# Reading a minibinder interface on GDP-mannose pyrophosphatase

A tryptophan on a loop of the target, GDP-mannose pyrophosphatase, is the landmark of this site. Beside it runs a helix bearing an arginine and a glutamate, and beyond that lie nonpolar side chains and an acidic loop.

Target sequence: MSEIKTLSSQEIYSNQWMRLKEDRIERADGSHGVYSVIEKPDFAVIVPVAEGHIWVVEQYRYPLGKRTIELPQGSWELSPDADPIAVARGELVEETGLLANSMTQIGYQKLAQGYSSQGYHIWLATDFVASTQNLDVEEVGLTCRRMQVAEFEALIAEGKISDATSVTAFLLAKLKGFV

Starting binder: MTKKELKQMIEHYKRKYGKGVTVRLIEMKDGTLFLVPLKDKEHREQFKKASSAPGVVKIIDFRLE

Here is the predicted structure of the unmutated complex.
């Protein structure tokens, strides 16, 4: 039995990336309320590391009006039921060009659980096909480069990585002893 | 990667890059598979060396329907 009952649900807006619904709810004390929820497919975040280095991407984030440094990440909005590992493999190849012999899920987190059920699977990617490690990759509006793990960690400590998902994925990898 | 994952990646590349895009299947000696897009010259150069890396045993290019 749910702690809060959904009385009705109405789609307010949708496009190919997101769905906004507005639910009428009943709380445990019988009071009624409204809850707005954004629905988006889960996404992958990849921590690609080798020999004390990590691959990061840089892209323009329209809501922020600037380019940001992030870990490789993305979702398949047109294939929302795809297996999480397939999404991770695809996003890593497309954003970094890396072919990883090892892809291990190291975590799962919710992004903004106060208004969305969207989460992300965190992947450790290692053991790359050697010729892929030194190539720059350019997807439309996205670039990729390698930096030292210590350098990325310093950027996090200095508040220069605005993407909470990248910070979480990296620090979880560090907490678990992978970086 | 599994046959299910491979099918999902094929469908994804078709949706993202369009019908007619060429993809490359790379098989490693240990049985590991990679599927990469060859949409343009940059993709072809990017994955050219990977296709001849140690441990590669099979390369198949095919155009997506």
């Amino acid at each position: 039995m749910s702690e809060i009952k959904t009385l009705s649900s109405q789609e307010i807006y949708s496009n190919q990336w997101m769905r906004l619904k507005e639910d009428r709810i009943e709380r445990a004390d019988g009071s009624h309320g409204v809850y707005s929820v954004i629905e988006k497919p889960d996404f992958a975040v990849i921590v690609p590391v080798a020999e004390g280095h990590i691959w990061v991407v840089e892209q323009y984030r329209y809501p922020l009006g600037k380019r940001t440094i992030e870990l490789p990440q993305g979702s398949w909005e047109l294939s929302p039921d795809a297996d999480p590992i397939a999404v991770a493999r695809g996003e890593l190849v497309e954003e970094t060009g890396l072919l990883a012999n090892s892809m291990t899920q190291i975590g799962y987190q919710k992004l903004a659980q106060g208004y969305s059920s969207q989460g992300y699977h965190i992947w450790l990617a290692t053991d790359f096909v050697a010729s892929t490690q030194n190539l720059d990759v350019e997807e439309v509006g996205l670039t990729c480069r390698r930096m030292q793990v210590a350098e990325f960690e310093a950027l996090i400590a200095e508040g220069k990585i605005s993407d909470a998902t990248s910070v979480t994925a990296f620090l979880l990898a560090k907490l678990k002893g992978f970086v | 990667m599994t046959k299910k994952e491979l099918k999902q990646m094929i469908e994804h590349y078709k949706r993202k890059y369009g019908k007619g895009v060429t993809v490359r299947l790379i098989e490693m000696k240990d049985g590991t598979l990679f599927l990469v897009p060859l949409k343009d010259k940059e993709h072809r150069e990017q994955f050219k060396k990977a296709s001849s890396a140690p441990g590669v045993v099979k390369i198949i290019d095919f155009r997506l329907e």

All structures and binding effects here come from computation, not from experiment. The binder has 65 residues, so any residue numbered higher belongs to the target. Each mutant is built on the running best, which at first is the starting binder.

## The two helices and the strand beside them

V36→F with Q46→I gets a predicted call of worse. On strand 2, the larger F36 keeps the contact with target V93 and reaches L99. On helix 2, Q46 rests against target L135, whereas I46 meets V137 instead. Elsewhere, binder Y17 gains a hydrogen bond to E94, but K16 loses its salt bridge to E139 and A50 its backbone hydrogen bond to S131. The extra nonpolar bulk may not repay those losses.

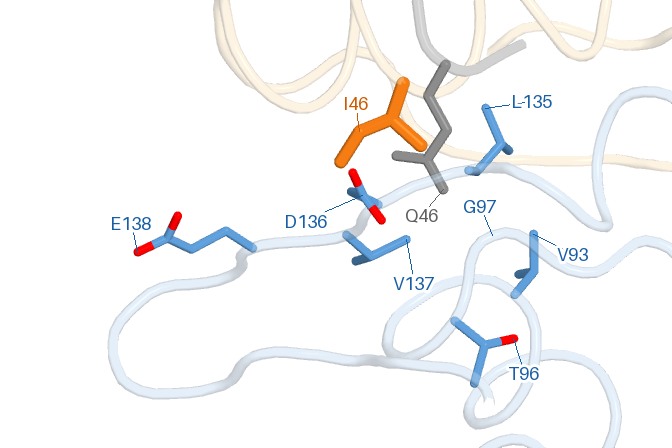
Q46→I near target L135, D136 and V137, with the old side chain gray, the new one orange and target residues blue. Dashes in these pictures mark polar contacts in a single prediction; the text counts only contacts that most of the models share.

According to the prediction, the K4→E and Q8→R variant binds the target far worse than the running best. Both positions are on helix 1 and originally hold target D83, K4 by a salt bridge and Q8 by a hydrogen bond to its backbone. E4 makes no lasting contact, and R8 lies against D81 and A82 without that bond. Binder E5 also loses its salt bridge to R89 and ends up near the like-charged D83, suggesting that this end of the helix is unsettled.

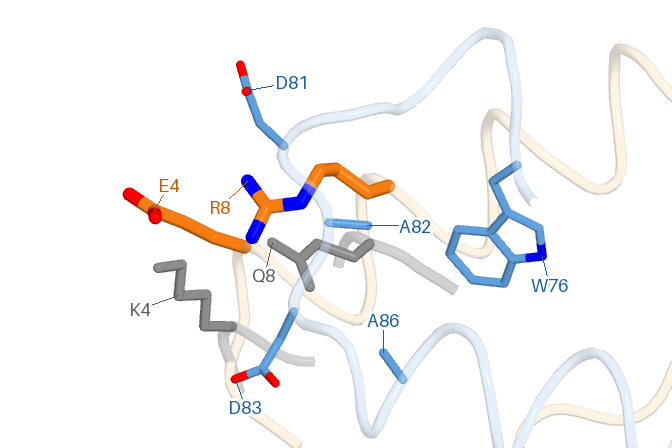
Q8→R and K4→E with target D81, A82 and D83.

According to the prediction, F34→H with H43→F makes the binder better at holding the target. On strand 2, H34 gives up V129 but still covers L99, A100 and N101, and its ring can hydrogen bond to N101, which phenylalanine cannot. On helix 2, F43 settles against E94, where histidine had no stable partner. Binder Y17 also bonds to E94, and K39 replaces K16 as the partner of E139. Either mutation could be responsible, and both are carried forward.

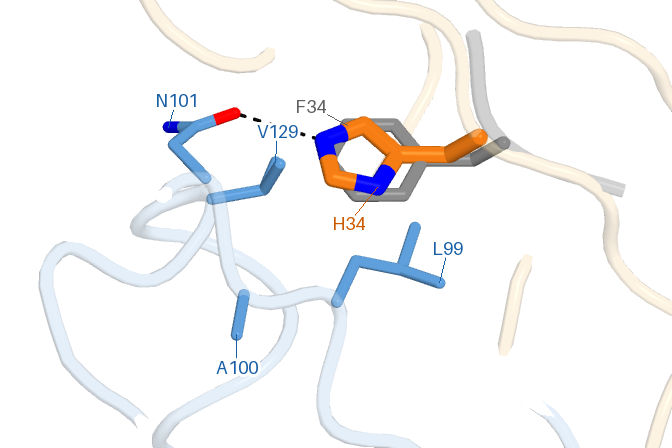
F34→H among target L99, A100, N101 and V129.

## The ends of helix 1 and the region around helix 2

What happens to predicted binding with M1→Q and Y17→K is that it drops sharply. At the binder's N-terminus, Q1 leans on target R89 much as methionine does. The visible loss is on helix 1, where Y17 both lies against E94 and hydrogen bonds to it, while K17 finds no steady partner. That points to the tyrosine, and shows that a lysine near an acid does not guarantee a salt bridge.

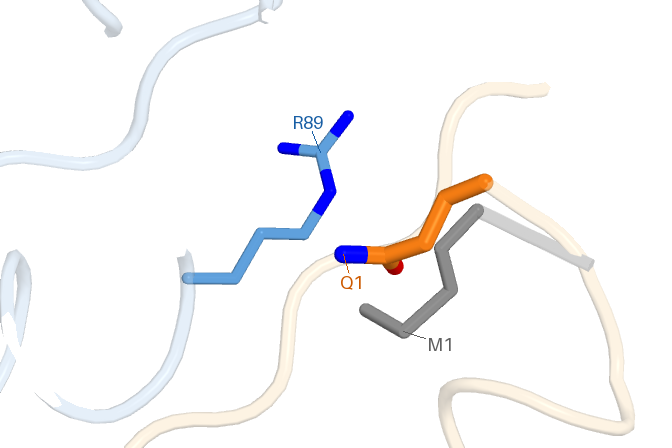
M1→Q beside target R89.

The modeled complex suggests that A50→V with A53→T, versus the running best, tightens binding to the target. A53, in a binder loop, only grazes V129 and S131. Threonine adds a methyl and a hydroxyl, fitting against V129, A130 and S131 and hydrogen bonding to S131. On helix 2, V50 loses alanine's backbone bond to S131 and only skims the surface, so T53 looks the likelier contributor. Both mutations join the running best.

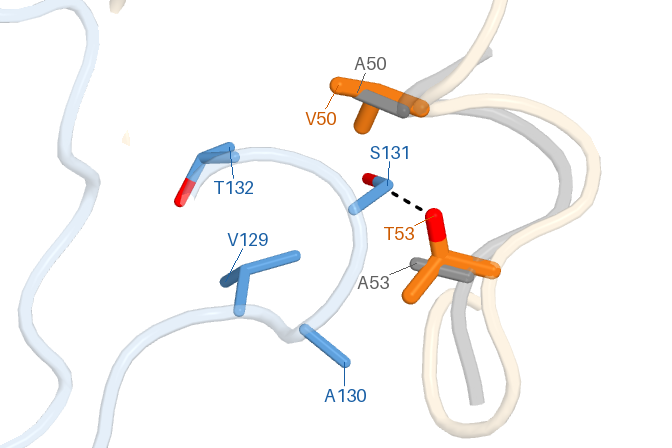
A53→T and A50→V along target V129, A130, S131 and T132.

By the model's reckoning, the Q46→S and V50→S variant is a weaker binder than the running best. Q46 now spans from helix 2 to target L135 and D136, bonding to the D136 backbone. Serine is also polar but apparently too short, and keeps only L135. S50 gives up valine's light touch on S131 and T132.

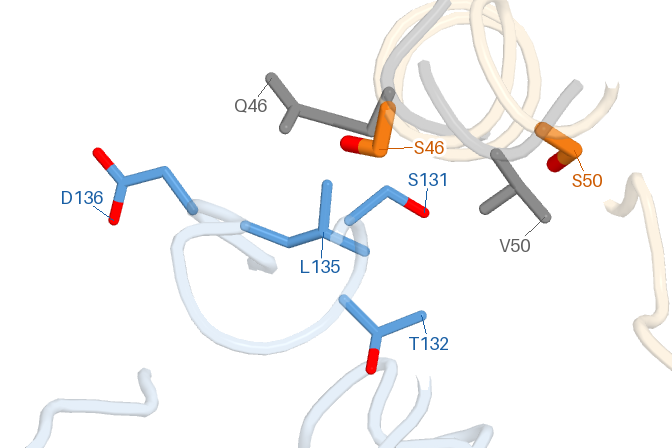
Q46→S and V50→S with target S131, T132, L135 and D136.

## The polar face of helix 1

H12→W with L35→W gets a predicted call of far worse. Binder H12 sits against target W76 and hydrogen bonds to both W76 and E94, while L35 on strand 2 hardly reaches V93 and L99. The mutant cannot be placed reliably on the target, so there are no new contacts to interpret. Tryptophan may be too bulky for histidine's bridging role, but that is a guess.

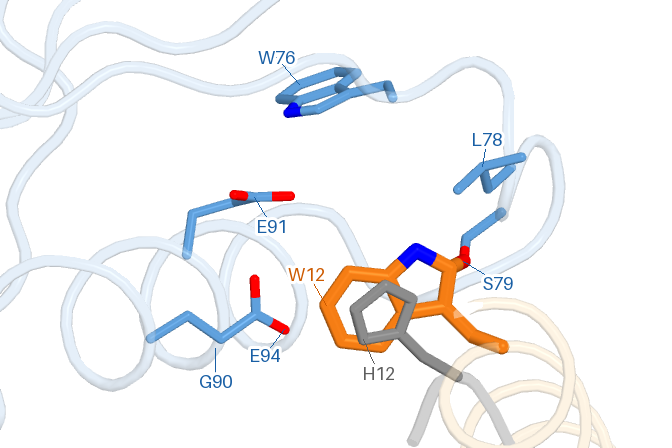
H12→W with target W76, L78, S79 and E94.

According to the prediction, the E5→L and K39→T variant binds far worse than the running best. L5 still touches target I85 and adds D83, but has no charge to pair with R89. In a binder loop, T39 drops the salt bridge to E139. K16 picks up E139 again while nothing replaces the bridge to R89, which makes the loss of E5 the more plausible cause.

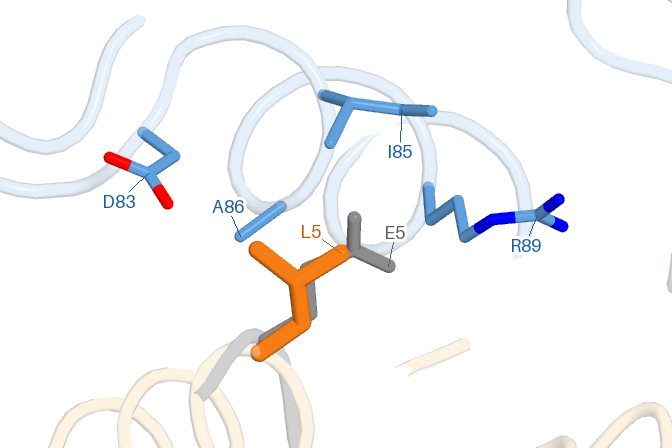
E5→L near target D83, I85 and R89.

According to the prediction, E5→K with Y17→F makes the binder far worse at holding the target. K5 lies against D83 and I85, but now carries the same charge as R89, glutamate's former partner, and the neighboring K4 loses its bridge to D83. F17 keeps its ring on E94 yet lacks the hydroxyl for a hydrogen bond. Contact survives at both positions, so the missing polar interactions probably matter.

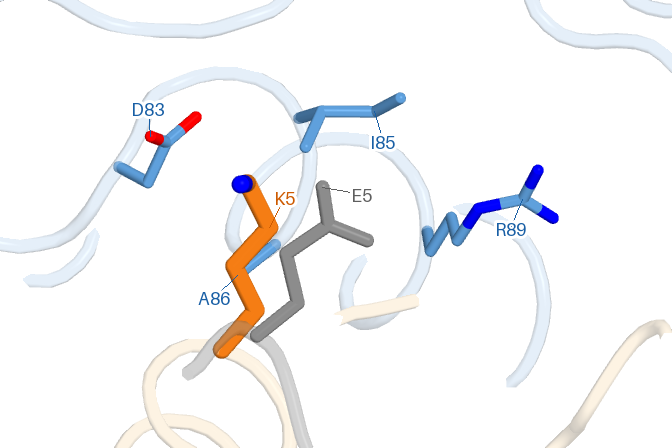
E5→K with target D83, I85, A86 and R89.

With K4→E and Q46→H, predicted binding stays about where it is. E4 loses the salt bridge to D83. H46 trades the bond to the D136 backbone for one to the G97 backbone, and nestles against G97, T132 and L135. A gain may be offsetting a loss, or both changes may be mild. Either way, E4 can be tolerated in this setting. The running best is unchanged.

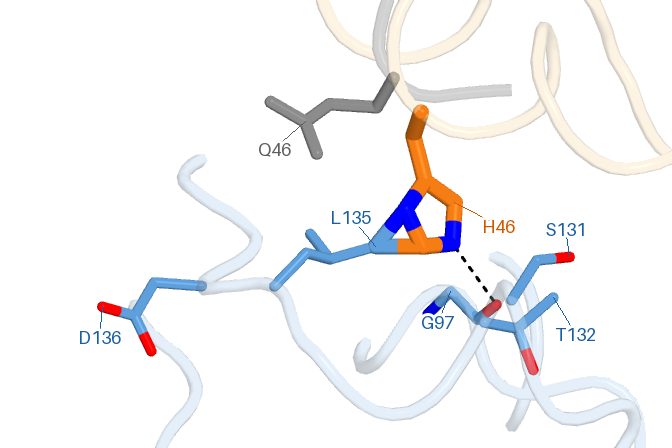
Q46→H among target G97, T132, L135 and D136.

## Strand 2 and the packing on either side

The modeled complex suggests that H34→L with E42→R loosens binding greatly. L34 retains the nonpolar L99 and V129 but lets go of A100 and N101, hydrogen bond included. On helix 2, R42 keeps the bond to the E138 backbone, adds packing against V137 and E138, and removes a like-charge pairing, all of which looks favorable. Suspicion therefore falls on position 34, though the distant bridge from E5 to R89 is lost too.

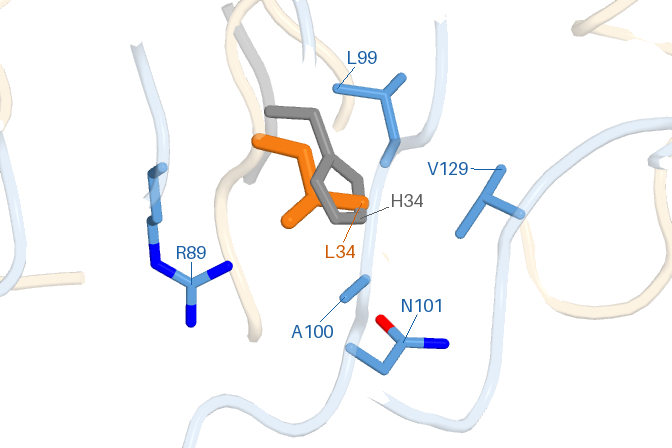
H34→L with target L99, A100, N101 and V129.

By the model's reckoning, the K39→H and F47→V variant is a weaker binder than the running best. F47 reaches from helix 2 onto target G97, L99 and L135, a surface that the smaller valine no longer holds. H39, probably mostly uncharged, only brushes E139 where lysine forms a salt bridge. Either loss could explain the decline.

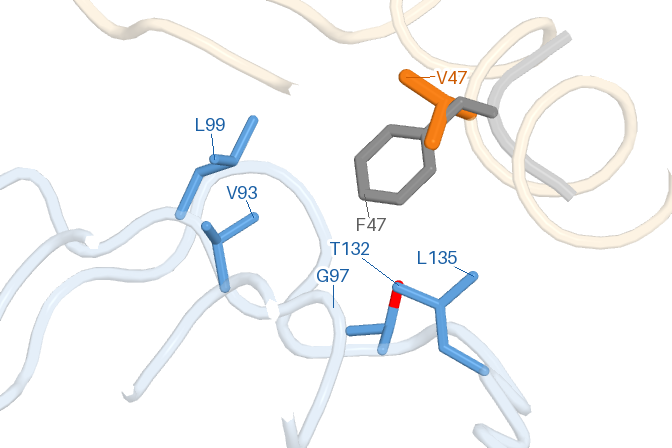
F47→V facing target G97, L99 and L135.

For E5→Y with L35→W, the computed call is worse. Y5 keeps neither I85 nor R89, and the nearby K4 and Q8 lose their polar links to D83. W35 scarcely meets V93 despite its size. As with leucine and lysine at position 5, the bridge to R89 is gone, although each case comes with a second mutation.

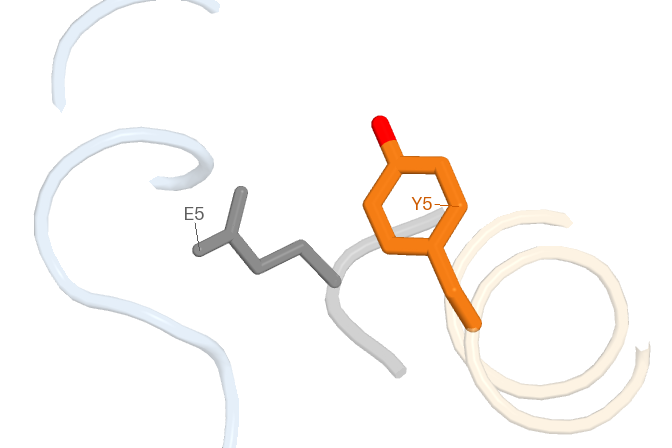
E5→Y with the old binder laid onto the new pose and no target residue close enough to draw.

According to the prediction, the F47→W and T53→L variant binds worse than the running best. W47 keeps L99 but loses G97 and L135. L53 keeps V129 but loses A130 and S131, and has no hydroxyl to offer. Both side chains grow yet touch less, which suggests that fit matters more than size here.

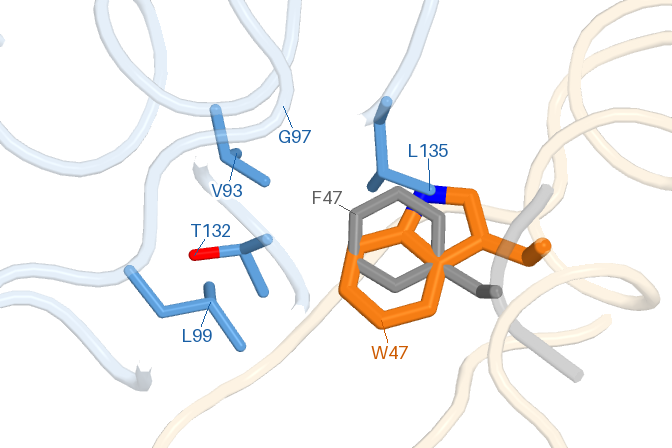
F47→W near target G97, L99 and L135.

According to the prediction, M9→G with F43→L makes the binder worse at holding the target. M9 stretches from helix 1 across target W76, A86 and R89. Glycine leaves only a faint contact with W76 and may also destabilize the helix. On helix 2, L43 still meets V137 but no longer covers E94 as the aromatic ring does.

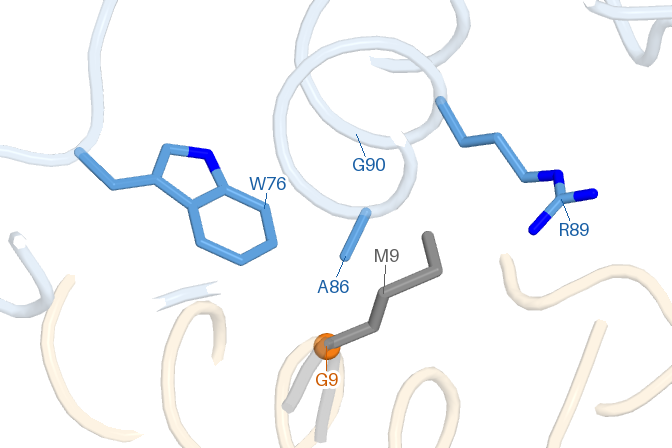
M9→G with target W76, A86, R89 and G90.

## The whole interface

The best design overall carries F34→H, H43→F, A50→V and A53→T. It is predicted to bind far better than the starting binder, and its interface is modeled with confidence.

Final binder: MTKKELKQMIEHYKRKYGKGVTVRLIEMKDGTLHLVPLKDKEFREQFKKVSSTPGVVKIIDFRLE

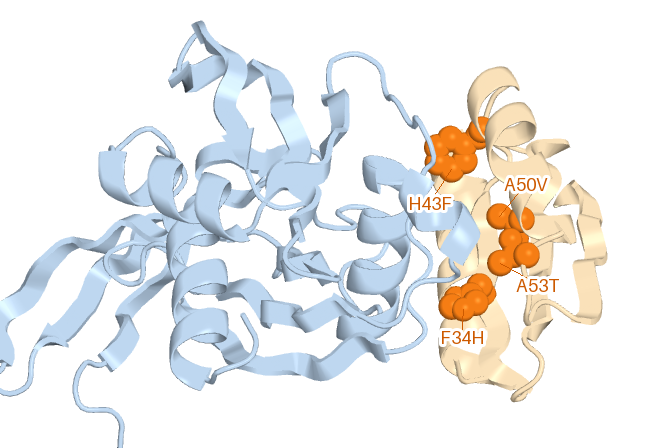
The final complex, with the target pale blue, the binder pale orange and side chains that differ from the start as orange spheres.

Along helix 1, the predictions favor well-matched polar groups: an acid at position 5 for target R89, a histidine at 12 between W76 and E94, and a tyrosine at 17 for E94. A long nonpolar side chain at 9 lies between them, while Q8 holds the D83 backbone. Binder Y13, R15 and K16 also make contacts but remain untested.

Across the rest of the site, the predictions favor side chains that both pack and hydrogen bond: histidine at 34 for N101, threonine at 53 for S131, and glutamine or perhaps histidine at 46 to reach the target backbone. Phenylalanines suit 43 and 47, and a lysine at 39 pairs with E139.

The changes to avoid, by the same predictions, are stripping those polar groups, shrinking the side chains at 9, 43 or 47, and putting tryptophan at 12, 35 or 47. Because the mutations come in pairs, each preference at a single position remains an inference.